How does a small helical protein hold on to a surface made largely of loops and strands, where arginines and polar amides lie beside tyrosine rings and very small residues? It has to cover the nonpolar parts closely while leaving charged and polar groups with either a partner or access to water. That is the problem posed by this site on protein ZMO0507, from Sphingomonadales, and our starting point is a minibinder of 63 residues. Every structure here is a model and every effect on binding a computed estimate, with none checked by experiment.

The target sequence, which may be one domain of the protein, is: MFSFSINTGSKKTLYSDLLTTLKELLSEEGDPIANMANTAALIWTYMPDLNWVGFYRAIRSYLILGPFQGKVACVKIPYGRGVCGTAAATGRIQCVRDVHTYPNHISCDPSAASELVIPIRGRQNQILAVIDLESPTMGRFDAEDVEGCSRLMEVLGRFLG

The starting binder is: NQEEKDLLEAIKIILKAAKEDGNFTNFKYFAKEMLEEVIRLVEKHFPEEITEEELKKKLDEAQ

The predicted pose of the binder on its target:
């Protein structure tokens, strides 16, 4: 059984502890699906005020639903479509304060108000997936979340290919 | 058909981002198994964005 020591008192401490924990967790398990599943569960457990966290795998011109925590979701998203599709196609982080003002938005869960999507790059700097974090709170994700989650995804990406 | 429409839209967005960033790695990976066909589609549908010669040069430079 895993036992983690994660301090959630500040975002700086939270992300530092999450990063240390993730590195330890990934060292013991090499399977990409397992690594993504445990990463989603870890974030779900310790990051407050999320209503969804999960992965979409980049396959040709589509994003296909991977491991996640939360309610059922869209299975297949074209590149360039919605927040996730835009992140995959552009290779750029999408941090959306209010999803309802986002052009080309795909509403899979109407309770989501804000969203953070980060492309996940493998060892050859290729985009293999995106992580999608959603919250019912407008403006949930700030620069600390972008930086902290980006560091987590840099670590995870090395274990995806 | 719809798959071709989806592909052309993806190419349009990925190409624009690659040009803006000066980094064609994402484009190269996306096209990898269909590289010559994707190059022909770019020349046919997006000639004002980049020429075939320029695209091939950028893809050779990409990691």
């Amino acid at each position: 059984m895993f036992s983690f020591s994660i301090n959630t008192g500040s975002k700086k401490t939270l992300y530092s502890d999450l990063l240390t924990t993730l590195k330890e967790l990934l060292s013991e398990e090499g399977d990409p699906i397992a690594n993504m599943a445990n990463t989603a569960a870890l974030i779900w457990t310790y990051m407050p005020d999320l209503n969804w966290v999960g992965f979409y795998r980049a396959i040709r011109s589509y994003l296909i639903l991977g491991p996640f925590q939360g309610k059922v979701a869209c299975v297949k998203i074209p590149y360039g479509r919605g927040v996730c599709g835009t992140a995959a196609a552009t290779g750029r982080i999408q941090c959306v304060r209010d999803v309802h003002t986002y052009p080309n938005h795909i509403s899979c869960d109407p309770s989501a108000a804000s969203e953070l999507v980060i492309p996940i790059r493998g060892r050859q700097n290729q985009i293999l997936a995106v992580i999608d974090l959603e919250s019912p709170t407008m403006g949930r994700f700030d620069a600390e979340d972008v930086e902290g989650c980006s560091r987590l995804m840099e670590v995870l990406g090395r274990f995806l290919g | 058909n719809q798959e071709e429409k989806d592909l052309l839209e993806a190419i349009k967005i990925i190409l624009k981002a690659a040009k803006e960033d000066g980094n064609f790695t994402n484009f190269k990976y996306f096209a990898k198994e269909m590289l010559e066909e994707v190059i022909r589609l770019v020349e046919k549908h997006f000639p004002e964005e980049i020429t075939e010669e320029e695209l091939k040069k950028k893809l050779d430079e990409a990691q």

In the starting model, the binder's first helix runs from target Y62, past Y79, G80, A89 and T90, to R92. Its second helix and the following loop face target R60, S61, Y79 and Q126, while binder N26 hydrogen-bonds to the backbone of target A88 and A89. Each step mutates the best design so far and is compared with it.

We begin with M34L, in the loop after the binder's second helix, where the methionine only grazes target R60. The variant's predicted affinity comes out behind that of the starting design. The model cannot place it reliably on the target, so there are no new contacts to read. Leucine is also nonpolar, but it is shorter and branched, and this spot may need methionine's flexible reach.

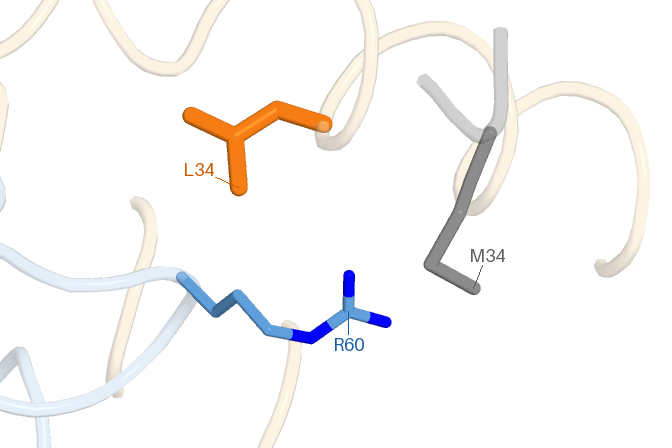
M34L laid onto the earlier pose near target R60, with the old side chain gray, the new one orange and target residues blue. Dashes in these pictures mark polar contacts in a single prediction; the text follows the consensus of the predictions, so the two can differ.

A10R puts a long, charged side chain on the first helix, where the alanine makes faint contact with target Y79. The computed effect on binding is negative, and no dependable pose emerges. Arginine probably needs more room than is available beside the tyrosine, and it brings positive charge toward a site that already has several arginines.

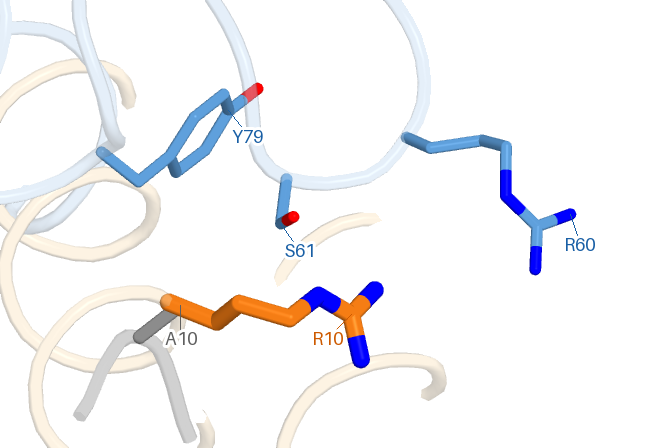
A10R laid onto the earlier pose, with target R60, S61 and Y79.

D21K reverses the charge of a first-helix aspartate that forms a salt bridge with target R92. Following this mutation, the modeled complex shows essentially unchanged binding. The lysine lies against R92, placing like charges close together. Perhaps this salt bridge is exposed to water and worth little, or the neighboring binder E20, which also pairs with R92, is enough. The starting design stays in place.

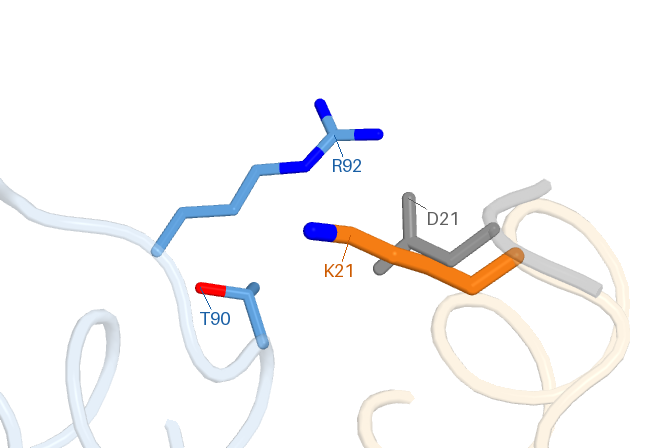
D21K beside target T90 and R92.

N23Q lengthens an asparagine in the loop between the binder's first two helices, a residue with no lasting target contact. For this binder, the mutation is predicted to hinder binding, and the placement of the variant becomes uncertain. Target contacts do not explain this. Asparagine often supports tight turns, so the extra methylene may unsettle the loop.

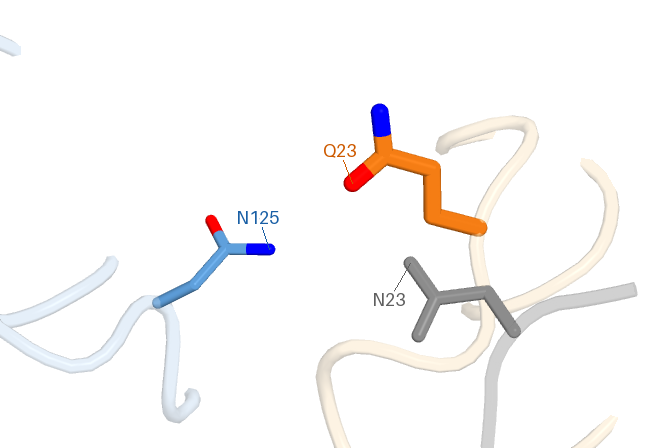
N23Q laid onto the earlier pose, near target N125.

I14A trims a first-helix isoleucine that rests against target Y79 and A89. Here predicted binding stays about where it was. The alanine keeps only a light touch on A89, which suggests that the isoleucine's extra bulk contributes little in this design. The mutation is not carried forward.

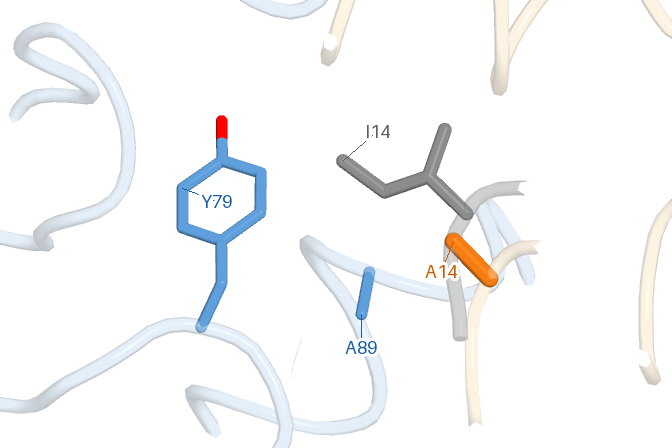
I14A with target Y79 and A89.

F30Q replaces the second-helix phenylalanine that lies against target R60, S61 and Y79. If tested, the variant should come out behind the best design so far. Its pose is not trustworthy. A likely reason is that the tyrosine ring and the hydrocarbon stem of the arginine favor a nonpolar neighbor, whereas an amide pays a price for leaving water.

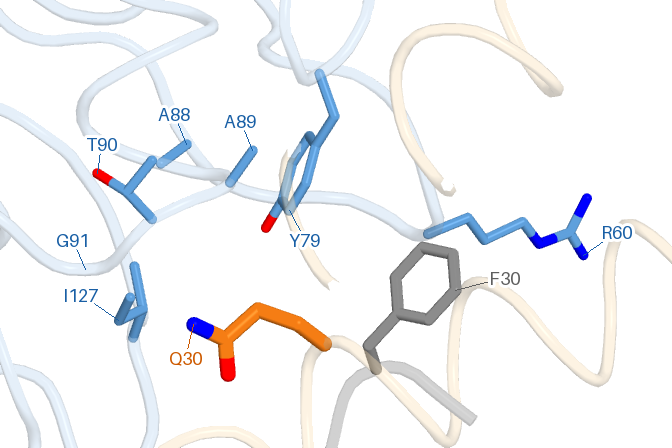
F30Q with target R60, Y79, A88, A89, T90, G91 and I127.

F30D swaps the same ring, with the same target neighbors, for a short acid. Its computed affinity also falls behind the best design so far, again without a reliable pose. One might expect aspartate to pair with target R60, but any such attraction apparently fails to repay the lost nonpolar surface and the cost of partly burying a charge.

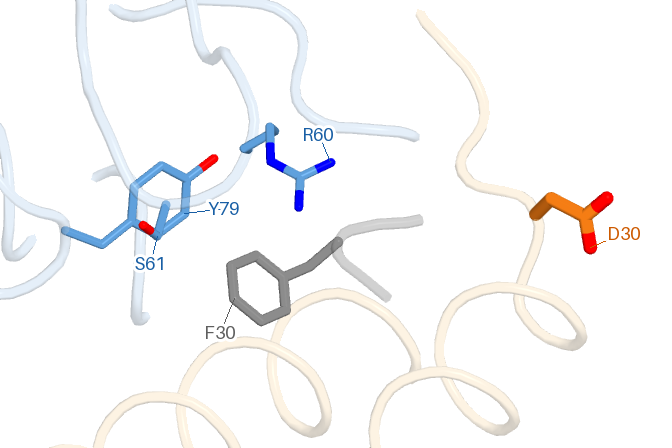
F30D laid onto the earlier pose, with target R60, S61 and Y79.

D6R changes an aspartate early in the first helix that both hydrogen-bonds to target Y62 and sits against it. The predicted effect on binding is negative, and the model settles on no clear arrangement. Arginine cannot accept a hydrogen bond from the tyrosine as a carboxylate can, and its charge may be unwelcome near target R81.

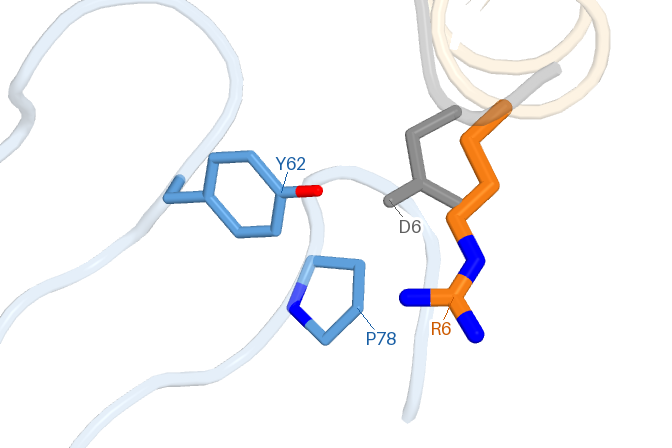
D6R with target Y62 and P78.

E52A removes a glutamate from the binder's fourth helix, where it makes no persistent contact with the target. Following this mutation, the complex shows greatly improved predicted binding. The alanine does not engage the target either, although elsewhere binder M34 gains contact with target S61 and binder I14 loses contact with target Y79. These shifts hardly account for so large a change. Alanine favors helices, so it may steady the binder's fold, but that is conjecture. The E52A variant becomes the best design so far.

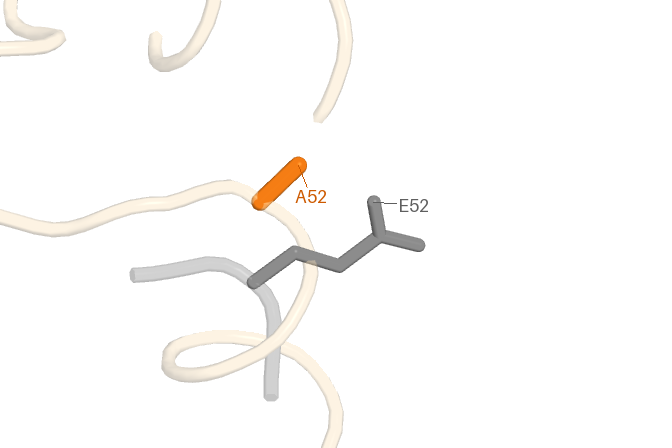
E52A, with no target residue close enough to be drawn.

I13V takes one carbon from a first-helix isoleucine that covers target G80 and A89. For this binder, the mutation is expected to help binding. Valine keeps the same partners. Glycine and alanine offer a shallow surface close to the backbone, and the shorter side chain may let the helix sit more comfortably on it. I13V is kept alongside E52A.

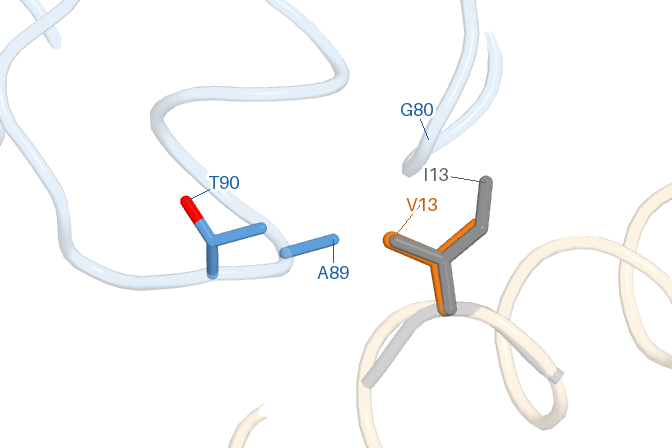
I13V with target G80, A89 and T90.

L8I/F30M changes two binder positions together. L8, on the first helix, has no regular target contact, while F30 at this stage lies against target S61 and Y79. Predicted binding goes up. I8 remains out of contact, and M30 keeps the ring's partners. Methionine preserves the nonpolar character that glutamine and aspartate lack, and its flexibility may improve the fit. I8 could equally act through the fold, so neither mutation can take the credit alone. Both are carried forward.

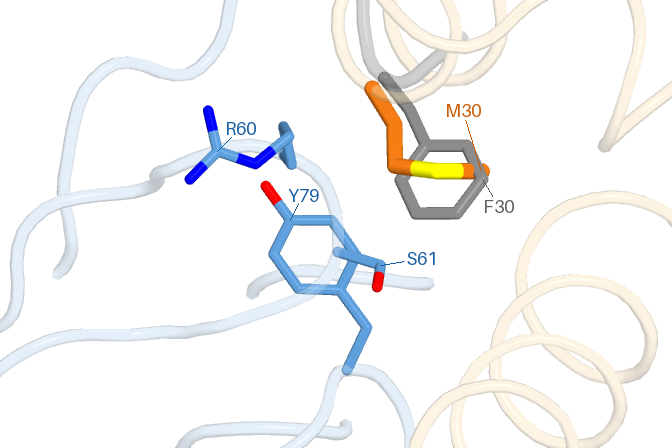
F30M with target R60, S61 and Y79.

E3Y/D6S alters two acids near the start of the first helix. Binder E3 just brushes target Y62. Binder D6 hydrogen-bonds to Y62, lies against it and target P78, and by now also forms a salt bridge with target R81. In a test, this variant would be expected to trail the best design so far. Y3 still only skims Y62, while S6 keeps the hydrogen bond but gives up the packing and the salt bridge. Binder M34 also loses target S61. Together with D6R, this suggests that position 6 benefits from a carboxylate, although E3Y may share the blame.

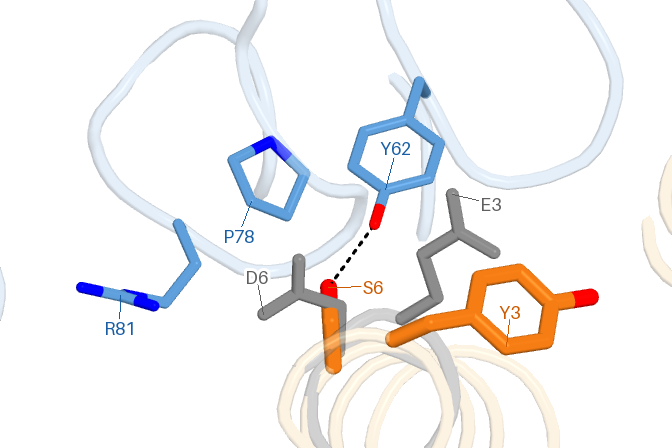
E3Y/D6S with target Y62, P78 and R81.

I14F/D21E enlarges two first-helix residues. Binder I14 is by now back against target Y79 as well as A89, and binder D21 pairs with target R92. The variant's predicted affinity comes out far behind the best design so far. F14 and E21 both keep the old partners, but binder M30 loses target S61. Since position 14 earlier tolerated alanine and position 21 tolerated lysine, one plausible reading is that the ring is too bulky and shifts the binder. The two mutations are not tried separately, so this remains uncertain.

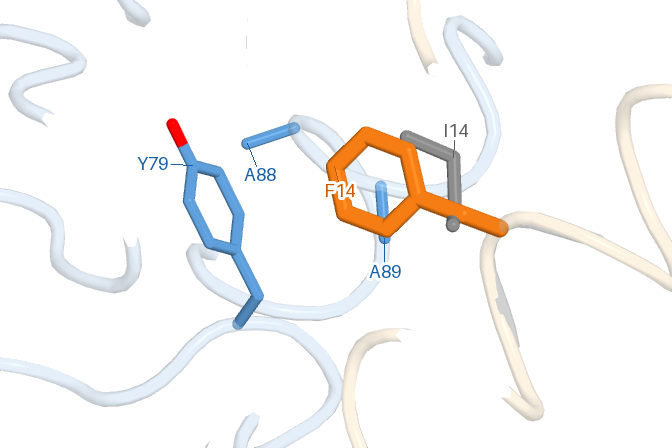
I14F with target Y79, A88 and A89.

E33H replaces the glutamate in the loop after the second helix, which forms a salt bridge with target R60. The computed effect on binding is strongly negative, and the variant has no well-defined pose. Histidine is shorter and mostly neutral, so it probably cannot stand in for the carboxylate. The contrast with D21K suggests that salt bridges can look alike in a model yet differ greatly in value.

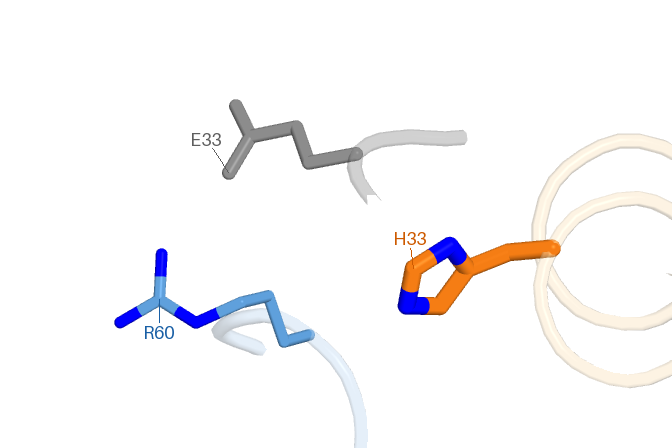
E33H laid onto the earlier pose, beside target R60.

E3A shortens the first-helix glutamate that has only a glancing contact with target Y62. Following this mutation, predicted binding is severely impaired, and the binder can no longer be placed with confidence. So faint a contact does not explain the loss. An acid near the start of a helix can stabilize it and may also be drawn to an arginine-rich site, and both E3A and the earlier E3Y would remove those benefits.

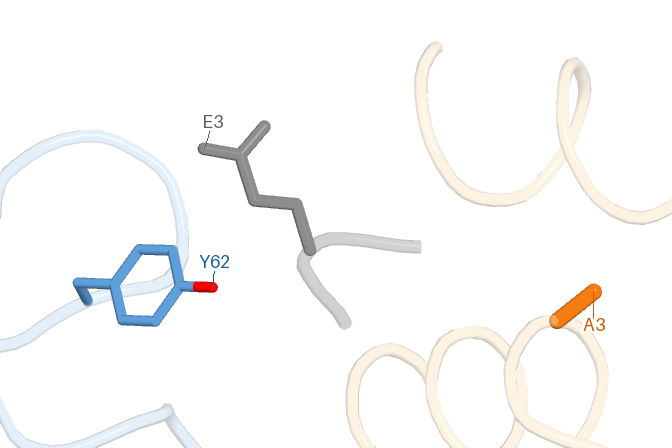
E3A laid onto the earlier pose, near target Y62.

T25I substitutes a nonpolar side chain for a second-helix threonine that lightly touches target Q124 and N125. For this binder, the mutation is predicted to be roughly neutral. Isoleucine grazes the same residues and also target R121. This polar edge seems to offer little for it to bury against, and the threonine is retained.

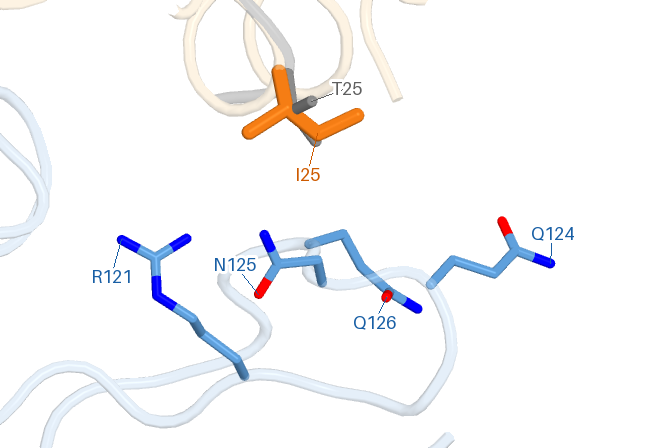
T25I with target R121, Q124, N125 and Q126.

M30I returns to the second-helix position that rests on target S61 and Y79. Predicted binding goes down sharply. Isoleucine keeps Y79 but loses S61, and elsewhere binder N26 loses its contact with target I127 and binder M34 its contact with S61. Being nonpolar is apparently not enough. Phenylalanine and methionine both extend well away from the helix, whereas isoleucine branches next to the backbone and may lack the reach.

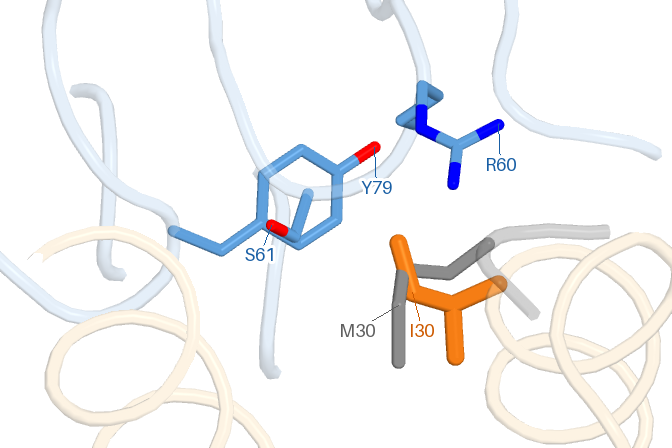
M30I with target R60, S61 and Y79.

The best design overall is therefore L8I/I13V/F30M/E52A, which has a confidently modeled interface and is predicted to bind far better than the starting design.

Its sequence is: NQEEKDLIEAIKVILKAAKEDGNFTNFKYMAKEMLEEVIRLVEKHFPEEITAEELKKKLDEAQ

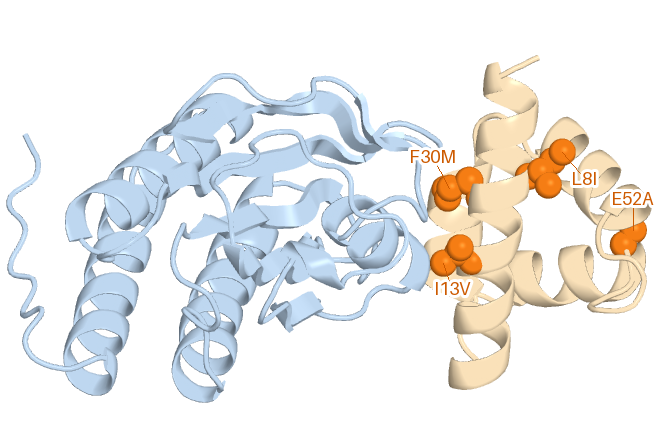
The whole final complex, with the target pale blue, the binder pale orange and the side chains that differ from the start as orange spheres.

The predictions favor a closely fitted nonpolar center with acids on its flanks. Binder position 30 wants a long nonpolar side chain, methionine or phenylalanine, against target S61 and Y79, and fares poorly with glutamine, aspartate or isoleucine. Methionine is preferred to leucine at position 34, beside target R60 and S61. Along the first helix, modest side chains suit the surface around target Y79, G80 and A89: alanine at 10, valine at 13, and isoleucine or alanine at 14. Arginine at 10 is disfavored, and phenylalanine at 14 is suspect.

Among the binder's acids, the models favor keeping E33 for target R60 and D6 for target Y62 and R81, while the pairing of D21 with target R92 looks more forgiving. Binder N26 holds the backbone of target A88 and A89, with A17, E20 and Y29 completing the interface, but none of these is varied here. Position 25 offers no predicted gain from isoleucine. Finally, the predictions favor binder E3, N23 and A52 despite their having little or no target contact, so a position away from the interface should not be assumed free to change.